# Antibody Fv variants against a carboxypeptidase regulatory-like domain-containing protein

The target is a carboxypeptidase regulatory-like domain-containing protein from Hyphomicrobiales.

Target sequence: MSDERILHHGRVTDRHGAGVGNALVYVVQGTASTPEIAVKCDAAGHFRLALPPGHFRIEARSMAGAIGATEFEASRDDERIAIILDE

Starting Fv, numbered sequentially along each chain: VH: QVQLQQSGPRLVRPSQTLSLTCAISGDSVSNSNSFWSWIRQSPSRGLEWLGRTGYSDGAFNKYAVSVESRITVNPDTSRNQFTLQLNSVTPEDTALYYCARSYGRFPLTAYFDYWGQGTLVTVSS VL: QSALTQPASVSGSPGQSITISCTGTSSDDVIIEFVHWYQQHPDKAPKVLLYEVSKRPSGVSSRFSGSKSGNTASLTISGLQAEDQADYHCQSITLNYRWVFGGGTKLTVL

Modelled complex:
């Protein structure tokens, strides 16, 4: 399988839609090679994550310990990843 | 019960390659729920994780930045073991070397639950 | 130098409580939420004491507890006993999934 990765942009928000700064984002499962990288969001909850094509479960965790996850279909195109924390 | 048995030379000359072997019983080197690491310990630097191999989803060899240009960690499924090769050694590589297992598919949460007996390797003329 | 900073030594008397700190440096992007602690007696391999800051494996005394604040994890040993005299190491992971150890702390029980 190709190791070509495409940079995907995303955002972590709380249930009110506010960005969650410094949230940690990482891949926990996928149909392709699971990337061995975690990223921290900026102050507004934005992040970037390089993924090969495949289906991935992506988890985010706030500094306070709130957790959220999403299922994301990564493609060759840059698609947005949205994660809402369960608080 | 998991056991790790180390073997390899205890004296290596500067500029040579340090090679160590870690034989595994009670688990498989190809177990997708385990990672296999080399860790060394010296009085001046304490414990240093050097690198790992594994067979988890998307498993990759990963190495510490300080040695990544000189290190290789290789699994051997036929003998159920894994090896360390550290090229171009200097006296700064003198240390007690351990192999270790970490359990879990996910490196973020994994910790080292089984360790080999340790091999003191001296690098000198 | 280590990406995780520990004091070189700490000491305490039997029955006292002591705390060992483990602080990540910002330049190494250490994830303090996944700090683990190991106890190492002389001539022995390290043994896991706590994982993920504060979780205790089966068989580890409740005298050992962990916490974090900011970029610092802490190991607290209450009711200090002679057998607690050992080296203590913190370990975590960077954003690039490289495992890192602190420099280690020698605990002396007076």
């Amino acid at each position: 399988m190709s190791d070509e990765r495409i940079l995907h942009h995303g955002r972590v928000t709380d249930r009110h839609g506010a960005g969650v700064g410094n949230a940690l984002v990482y891949v926990v499962q996928g149909t392709a090679s699971t990337p061995e990288i975690a990223v921290k969001c900026d102050a507004a909850g934005h992040f970037r994550l390089a993924l090969p094509p495949g289906h991935f479960r992506i988890e985010a965790r706030s500094m306070a310990g709130a957790i959220g996850a999403t299922e994301f279909e990564a493609s060759r195109d840059d698609e947005r990843i949205a994660i809402i924390l369960d608080e | 019960q998991v056991q790790l048995q180390q073997s390899g030379p205890r004296l290596v000359r500067p500029s040579q390659t340090l090679s160590l072997t870690c034989a595994i019983s009670g688990d498989s080197v190809s177990n997708s729920n385990s990672f296999w690491s080399w860790i060394r310990q010296s009085p001046s630097r304490g414990l240093e994780w050097l690198g790992r191999t594994g067979y988890s989803d998307g498993a990759f060899n990963k190495y510490a930045v300080s040695v990544e240009s000189r290190i290789t960690v290789n699994p051997d499924t036929s003998r159920n073991q894994f090896t360390l090769q550290l090229n171009s050694v200097t006296p700064e590589d003198t240390a007690l070397y351990y192999c270790a297992r970490s359990y879990g598919r996910f490196p973020l949460t994994a910790y080292f639950d089984y360790w080999g007996q340790g091999t003191l390797v001296t690098v000198s003329s | 130098q280590s990406a995780l900073t520990q004091p070189a030594s700490v000491s305490g008397s039997p029955g006292q409580s002591i705390t060992i700190s483990c602080t990540g440096t910002s330049s190494d992007d250490v994830i303090i939420e996944f700090v683990h602690w190991y106890q190492q007696h002389p001539d022995k391999a390290p043994k896991v004491l706590l994982y993920e800051v504060s979780k205790r494996p089966s068989g580890v005394s409740s005298r050992f507890s962990g916490s974090k604040s900011g970029n610092t994890a802490s190991l607290t040993i209450s009711g200090l006993q002679a057998e607690d005299q050992a080296d203590y190491h913190c370990q975590s992971i960077t954003l690039n999934y490289r495992w890192v150890f602190g420099g280690g702390t020698k605990l002396t029980v007076l």

Every structure here is a prediction, and every binding outcome is inferred from those structures rather than measured.

## H:D57F

The starting design is the first reference; H: and L: mark its heavy and light chains, while target residues carry no prefix. H:D57F replaces a CDR-H2 aspartate that has no stable target contact. The variant is predicted to bind about as tightly as the reference and is not kept. The ring lies against Q29, G30 and T34, but H:F106 loses Y26, so gain and loss may cancel.

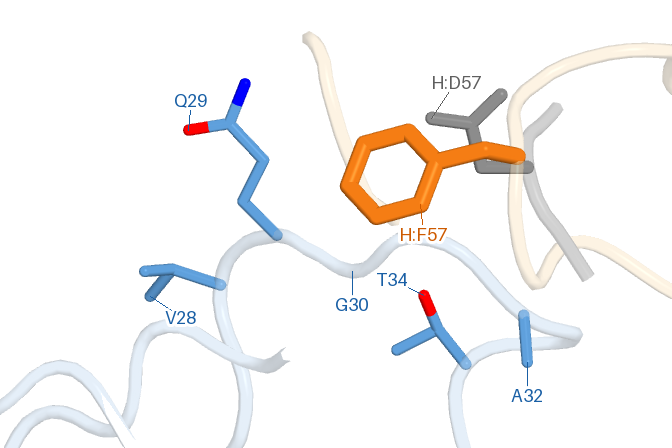
H:D57F beside V28, Q29, G30, A32 and T34, with the old side chain gray, the new one orange and target residues blue. Here and below, any dashes link polar atoms that lie close in one sampled model; the description keeps to bonds found in a majority of the models.

## H:F60W + L:F34W

Two rings are enlarged: H:F60 in CDR-H2, which rests on E36, and L:F34 in CDR-L1, which rests on R61. Predicted binding is far weaker, and the reference stands. No reliable pose emerges. Tryptophan may be too bulky at one or both sites.

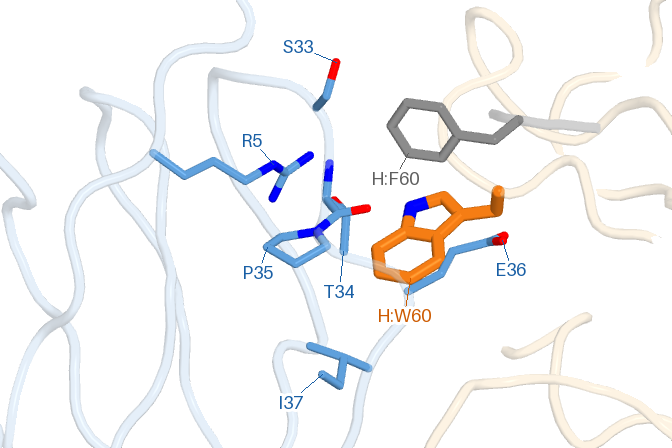
H:F60W near T34, P35 and E36, with the variant superposed on the reference pose.

## L:I31E

This edit puts an acid in place of the CDR-L1 isoleucine that touches target L24. The variant is predicted to bind far more weakly and is dropped. It cannot be placed with confidence, plausibly because a carboxylate is costly to desolvate against a leucine.

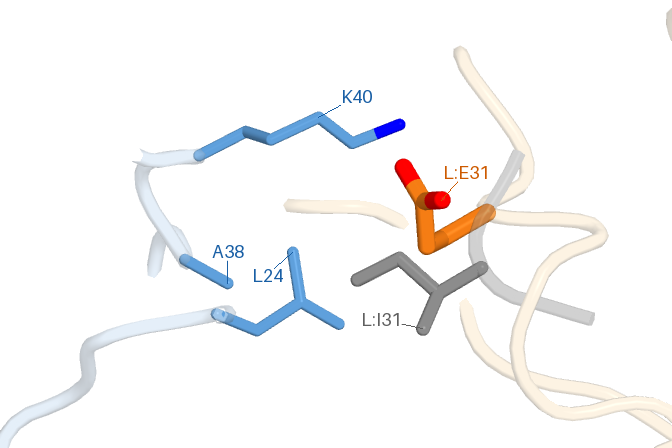
L:I31E with target L24, A38 and K40.

## H:F106T

In CDR-H3, threonine replaces a phenylalanine that covers Y26 and V28. Predicted binding is essentially unchanged, and the reference stays. The threonine makes no lasting contact, which suggests that the ring contributes little despite its hydrophobic partners.

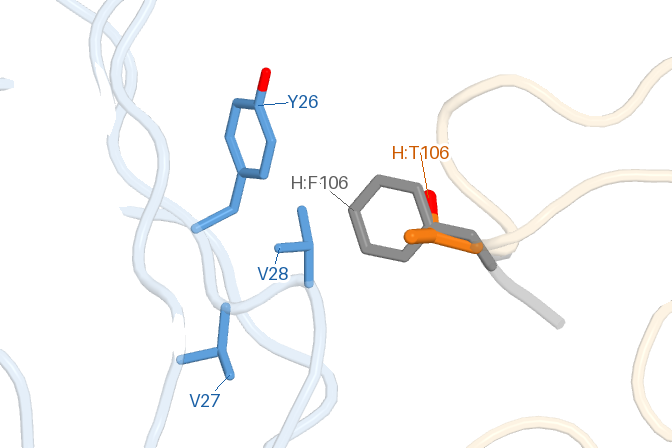
H:F106T with Y26, V27 and V28.

## H:R52H + H:D57S + H:P107K

In CDR-H2, H:R52 forms a salt bridge with E36 and H:D57 has no stable partner, while H:P107 in CDR-H3 grazes E36. With all three replaced, the variant is predicted to bind more weakly and is set aside. H:K107 now pairs with E36, whereas H:H52 and H:S57 hold no contact. A bridge from another loop may not substitute for the original, although no edit is isolated.

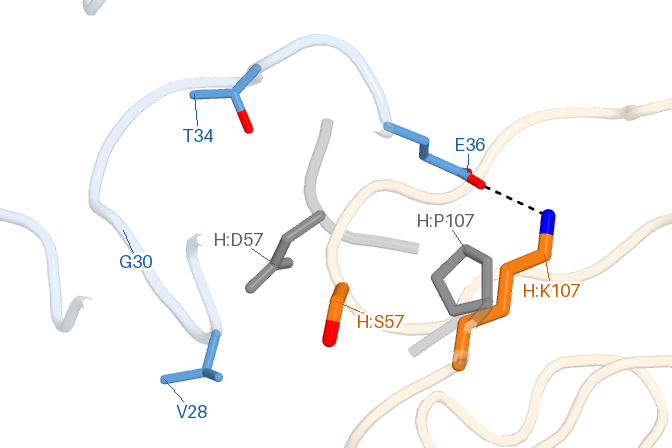
H:D57S and H:P107K with V28, G30, T34 and E36.

## H:G58M + H:F60R

Both edits fall in CDR-H2, where H:G58 brushes T34 and H:F60 rests on E36. This variant is predicted to bind more tightly and becomes the reference. H:M58 reaches V28, the H:R60 backbone hydrogen-bonds to E36, and H:A59 settles against that glutamate. Added nonpolar contact and a positive charge near the acid could each help.

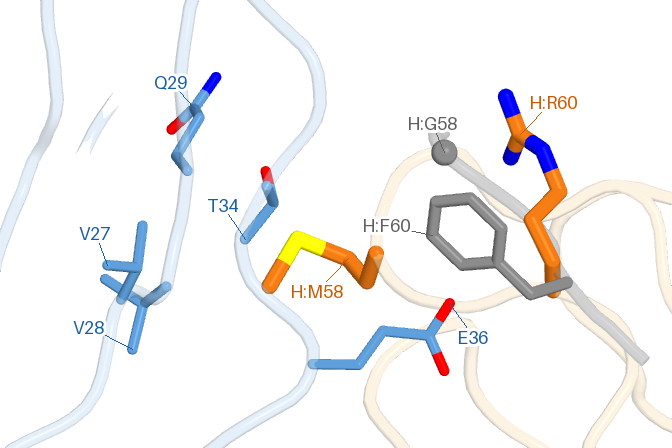
H:G58M and H:F60R near V28, T34 and E36, with the earlier binder superposed on the new pose.

## L:E33S

Serine replaces the CDR-L1 glutamate that lies against R61. The model predicts far weaker binding, so the glutamate stays. The pose shifts, L:S33 only skims E59 and I67, and H:M58 loses V28. A long acidic side chain near this basic residue probably helps orient the Fv.

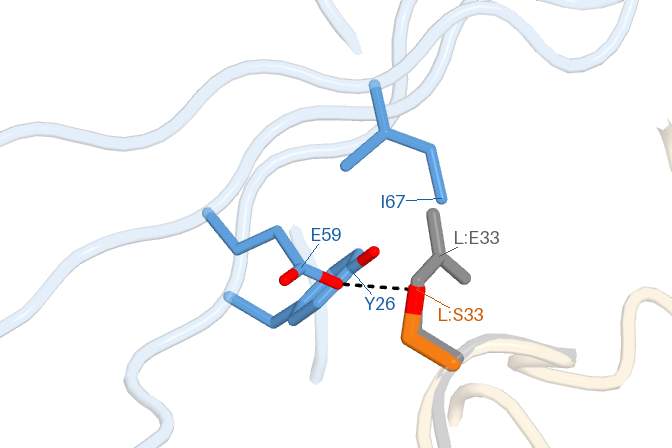
L:E33S with Y26, E59 and I67, with the earlier binder superposed on the new pose.

## H:A59W + L:E33N + L:W99L

Before these edits, H:A59 touches E36, L:E33 touches R61, and L:W99 in CDR-L3 has no stable partner. The variant is predicted to bind more weakly and is not retained. L:N33 hydrogen-bonds to the M63 backbone, but neither H:W59 nor L:L99 engages the target. H:M58 also leaves V28, and H:R60 loses its bond to E36. Removing the acid and disturbing CDR-H2 are both plausible causes.

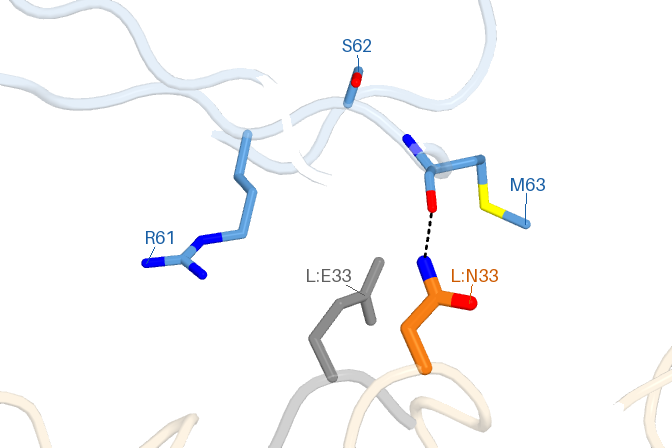
L:E33N with R61, S62 and M63.

## H:G54Y + H:D57F + H:F106T

In the reference, H:G54 of CDR-H2 makes no lasting contact, H:D57 grazes T34, and H:F106 covers Y26 and V28. Together the edits give tighter predicted binding, and all are carried forward. H:Y54 lies against E36 and hydrogen-bonds to it, H:F57 spans T31, A32 and S33, and H:T106 skims V27 and V28. H:R60 trades its backbone bond to E36 for packing there and a bond to the T34 backbone, while H:M58 leaves V28 and H:A59 leaves E36.

The tyrosine is a tempting explanation, since the other edits are neutral alone. Those comparisons use the starting design, however, so the credit remains shared.

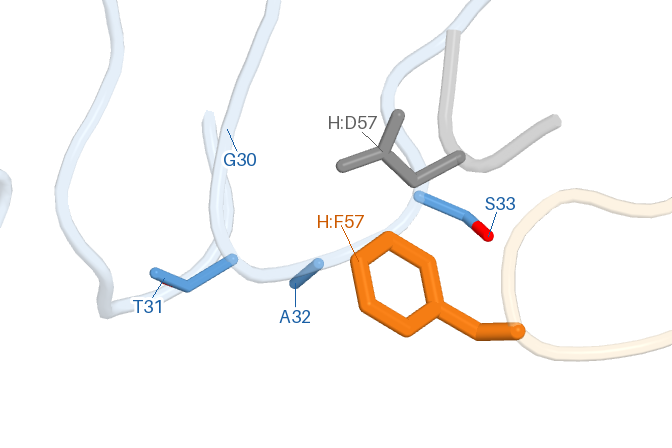
H:D57F with G30, T31, A32 and S33, with the earlier binder superposed on the new pose.

## L:F34L

Leucine replaces the CDR-L1 ring that rests on R61. The variant is predicted to bind more tightly and takes over as the reference. L:L34 still touches R61, L:E33 gains a salt bridge with K40, and H:F57 exchanges T31 for Q29 and G30. The smaller hydrophobe may let the Fv seat better, consistent with the far weaker prediction for the variant carrying tryptophan here.

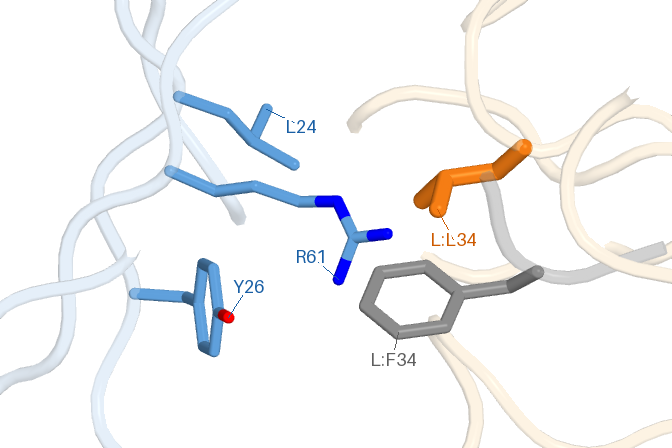
L:F34L with target L24, Y26 and R61.

## H:F57S + L:E33I + L:N96D

At this stage H:F57 covers Q29, G30, A32 and S33, L:E33 pairs with K40 and touches M63, and L:N96 in CDR-L3 brushes E36 and I37. Replacing them makes predicted binding far weaker, and the reference holds. H:S57 loses the loop, L:I33 meets target L24 and M63 but cannot pair with K40, and L:D96 remains marginal. H:R105 gains V28 and a like-charge approach of L:K55 to R61 disappears, but the lost ring and salt bridge probably outweigh these benefits.

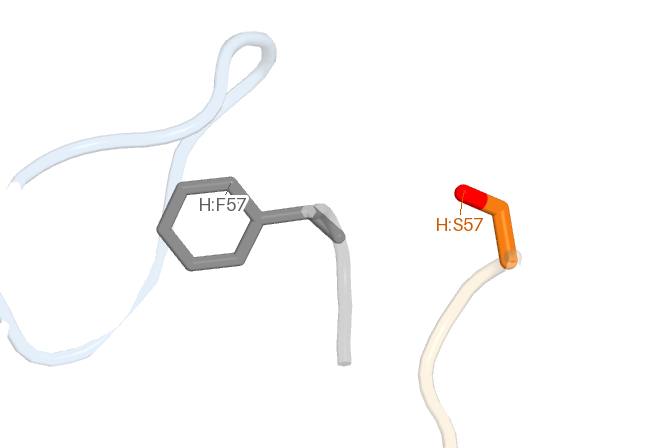
H:F57S, with the earlier binder superposed on the new pose and no target residue near enough to draw.

## H:F35Y + H:M58G + L:W99L

Of these positions only H:M58 touches the target, at S33; H:F35 in CDR-H1 and L:W99 have no stable partner. The variant is predicted to bind more tightly and is adopted as the reference. None of the new residues holds a contact, but framework residue H:K62 gains a salt bridge with E36, and H:F57 moves from Q29 to T31. The effect seems indirect, perhaps through loop flexibility, and the contacts do not identify the responsible edit.

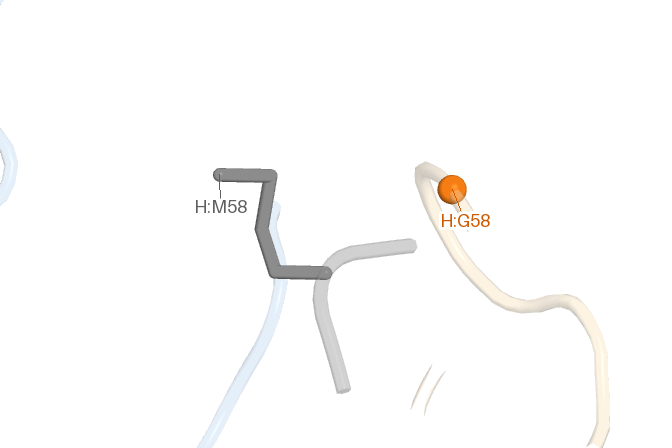
H:M58G, with the earlier binder superposed on the new pose and no target residue within drawing range.

## H:Y54R

Arginine replaces the tyrosine that lies against E36 and hydrogen-bonds to it. Predicted binding stays level, and the tyrosine is retained. H:R54 forms a salt bridge with E36 and H:R60 bonds to S33, but H:K62 loses its bridge and L:K68 leaves M63. The basic residues may simply compete for one carboxylate.

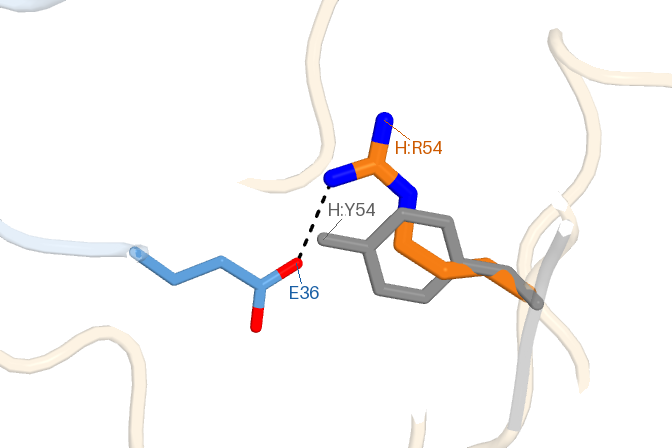
H:Y54R with E36.

## H:T109L

This edit places leucine at a CDR-H3 position that lightly touches Y26 and R61. The variant is predicted to bind much like the reference, which remains in place. H:L109 meets Y26, H:T106 meets V28, L:L95 meets K40, and H:R60 bonds to S33. The contacts do not explain why these additions bring no gain.

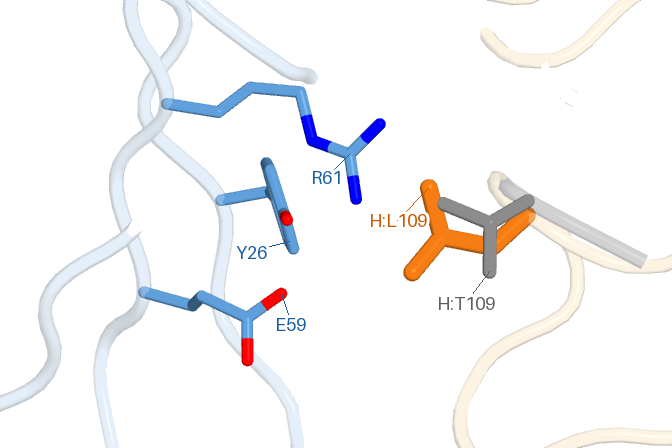
H:T109L with Y26, E59 and R61.

## H:R52W + L:I31V + L:L95D

Here H:R52 pairs with E36, L:I31 touches target L24, and L:L95 in CDR-L3 lies on A38, with a hydrogen bond between their backbones. Far weaker binding is predicted for the variant, which is discarded. With no trustworthy pose, the cause is uncertain: a lost salt bridge, a shortened hydrophobe and a charge beside A38 could all contribute.

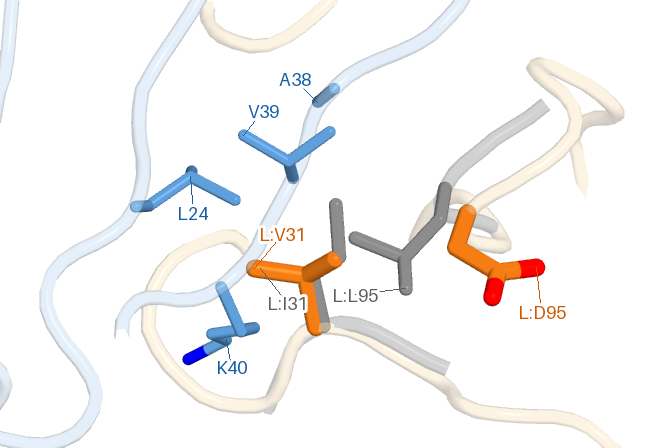
L:L95D and L:I31V near target L24, A38 and K40, with the variant superposed on the reference pose.

## H:T109R + L:L95F + L:Y97F

In the reference, H:T109 skims Y26 and R61, L:L95 holds A38, and L:Y97 in CDR-L3 lies across E36, I37 and A38. The variant is predicted to bind far more weakly and is not kept. Both phenylalanines preserve those contacts and add others, while H:R109 pairs with E59 and touches I67 but sits close to R61. Among other rearrangements, H:K62 loses its salt bridge and H:L108 leaves A38. Repulsion from R61, crowding or loss of the tyrosine hydroxyl may be responsible.

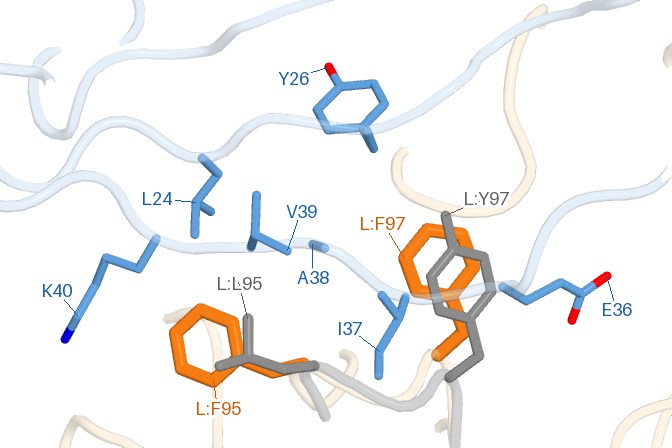
L:L95F and L:Y97F with target L24, Y26, E36, I37, A38 and K40.

## H:R105H + H:L108W + L:Y97H

In CDR-H3, H:R105 touches V28 and pairs with E59, and H:L108 contacts Y26 and A38; L:Y97 spans E36 to A38. Changing all three leads to far weaker predicted binding, leaving the reference in place. H:H105 only grazes its partners and L:H97 keeps just E36, although H:W108 adds that residue to its contacts. The shorter, largely neutral histidines probably sacrifice more than the tryptophan supplies.

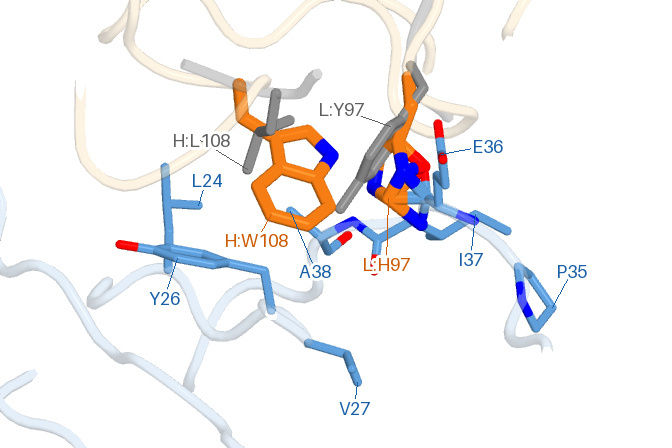
L:Y97H and H:L108W near Y26, E36, I37 and A38.

## H:N61D + L:Y97R

These edits add an acid at H:N61, a CDR-H2 residue that brushes E36, and a base at L:Y97, which covers E36, I37 and A38. The variant is predicted to bind far more weakly and is rejected. No dependable pose is found. Arginine may suit the nonpolar I37 and A38 poorly, and the aspartate may repel E36.

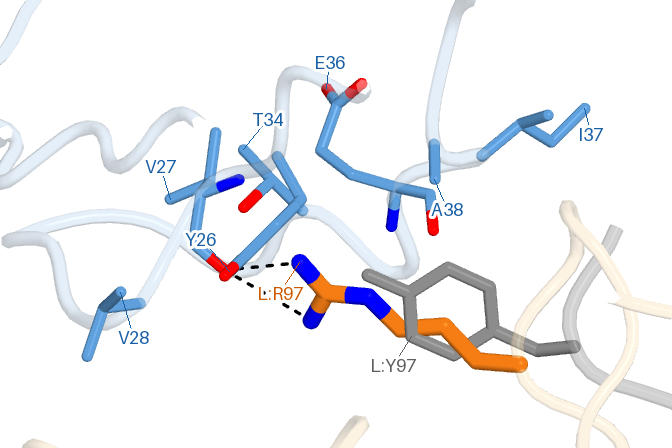
L:Y97R near Y26, E36, I37 and A38.

## The final design and what the predictions favor

The best design is the reference established by H:F35Y + H:M58G + L:W99L, and it is predicted to bind far more tightly than the start. With glycine restored at H:58, its net edits are H:F35Y + H:G54Y + H:D57F + H:F60R + H:F106T + L:F34L + L:W99L.

Final sequence: VH: QVQLQQSGPRLVRPSQTLSLTCAISGDSVSNSNSYWSWIRQSPSRGLEWLGRTYYSFGARNKYAVSVESRITVNPDTSRNQFTLQLNSVTPEDTALYYCARSYGRTPLTAYFDYWGQGTLVTVSS VL: QSALTQPASVSGSPGQSITISCTGTSSDDVIIELVHWYQQHPDKAPKVLLYEVSKRPSGVSSRFSGSKSGNTASLTISGLQAEDQADYHCQSITLNYRLVFGGGTKLTVL

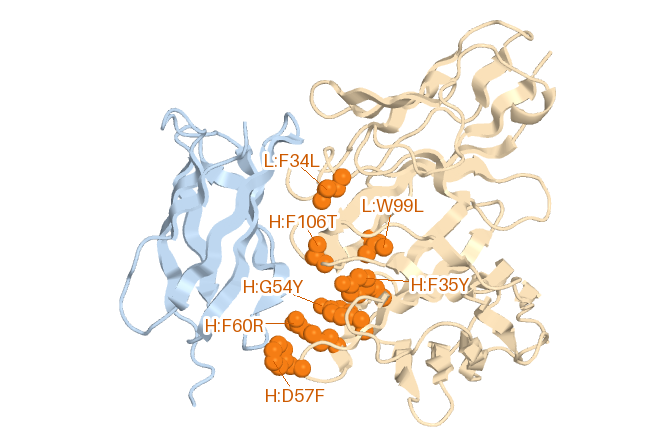
The final complex, with the target pale blue, the binder pale orange and side chains that differ from the start as orange spheres.

In this confidently modelled interface, the predictions favor surrounding E36 with basic and hydrogen-bonding side chains: H:R52, H:R60, H:K62 and H:Y54, where arginine serves about as well. An aromatic H:F57 covers the loop from T31 to S33. Complementary charges pair L:E33 with K40, L:E52 with R61 and H:R105 with E59, while L:K68 bonds to the M63 backbone.

Over target L24, Y26, I37 and A38, they favor the aliphatic L:I31, L:L95 and H:L108 together with the ring of L:Y97. Against R61, leucine is preferred to phenylalanine at L:34.

Single edits argue most clearly against an acid at L:31 and against trading L:E33 for serine. Combined edits, less conclusively, disfavor removing H:R52, replacing L:Y97, placing arginine near R61 and introducing tryptophan at the interface. Extra hydrophobic contact with Y26 from H:106 or H:109 brings no predicted benefit by itself.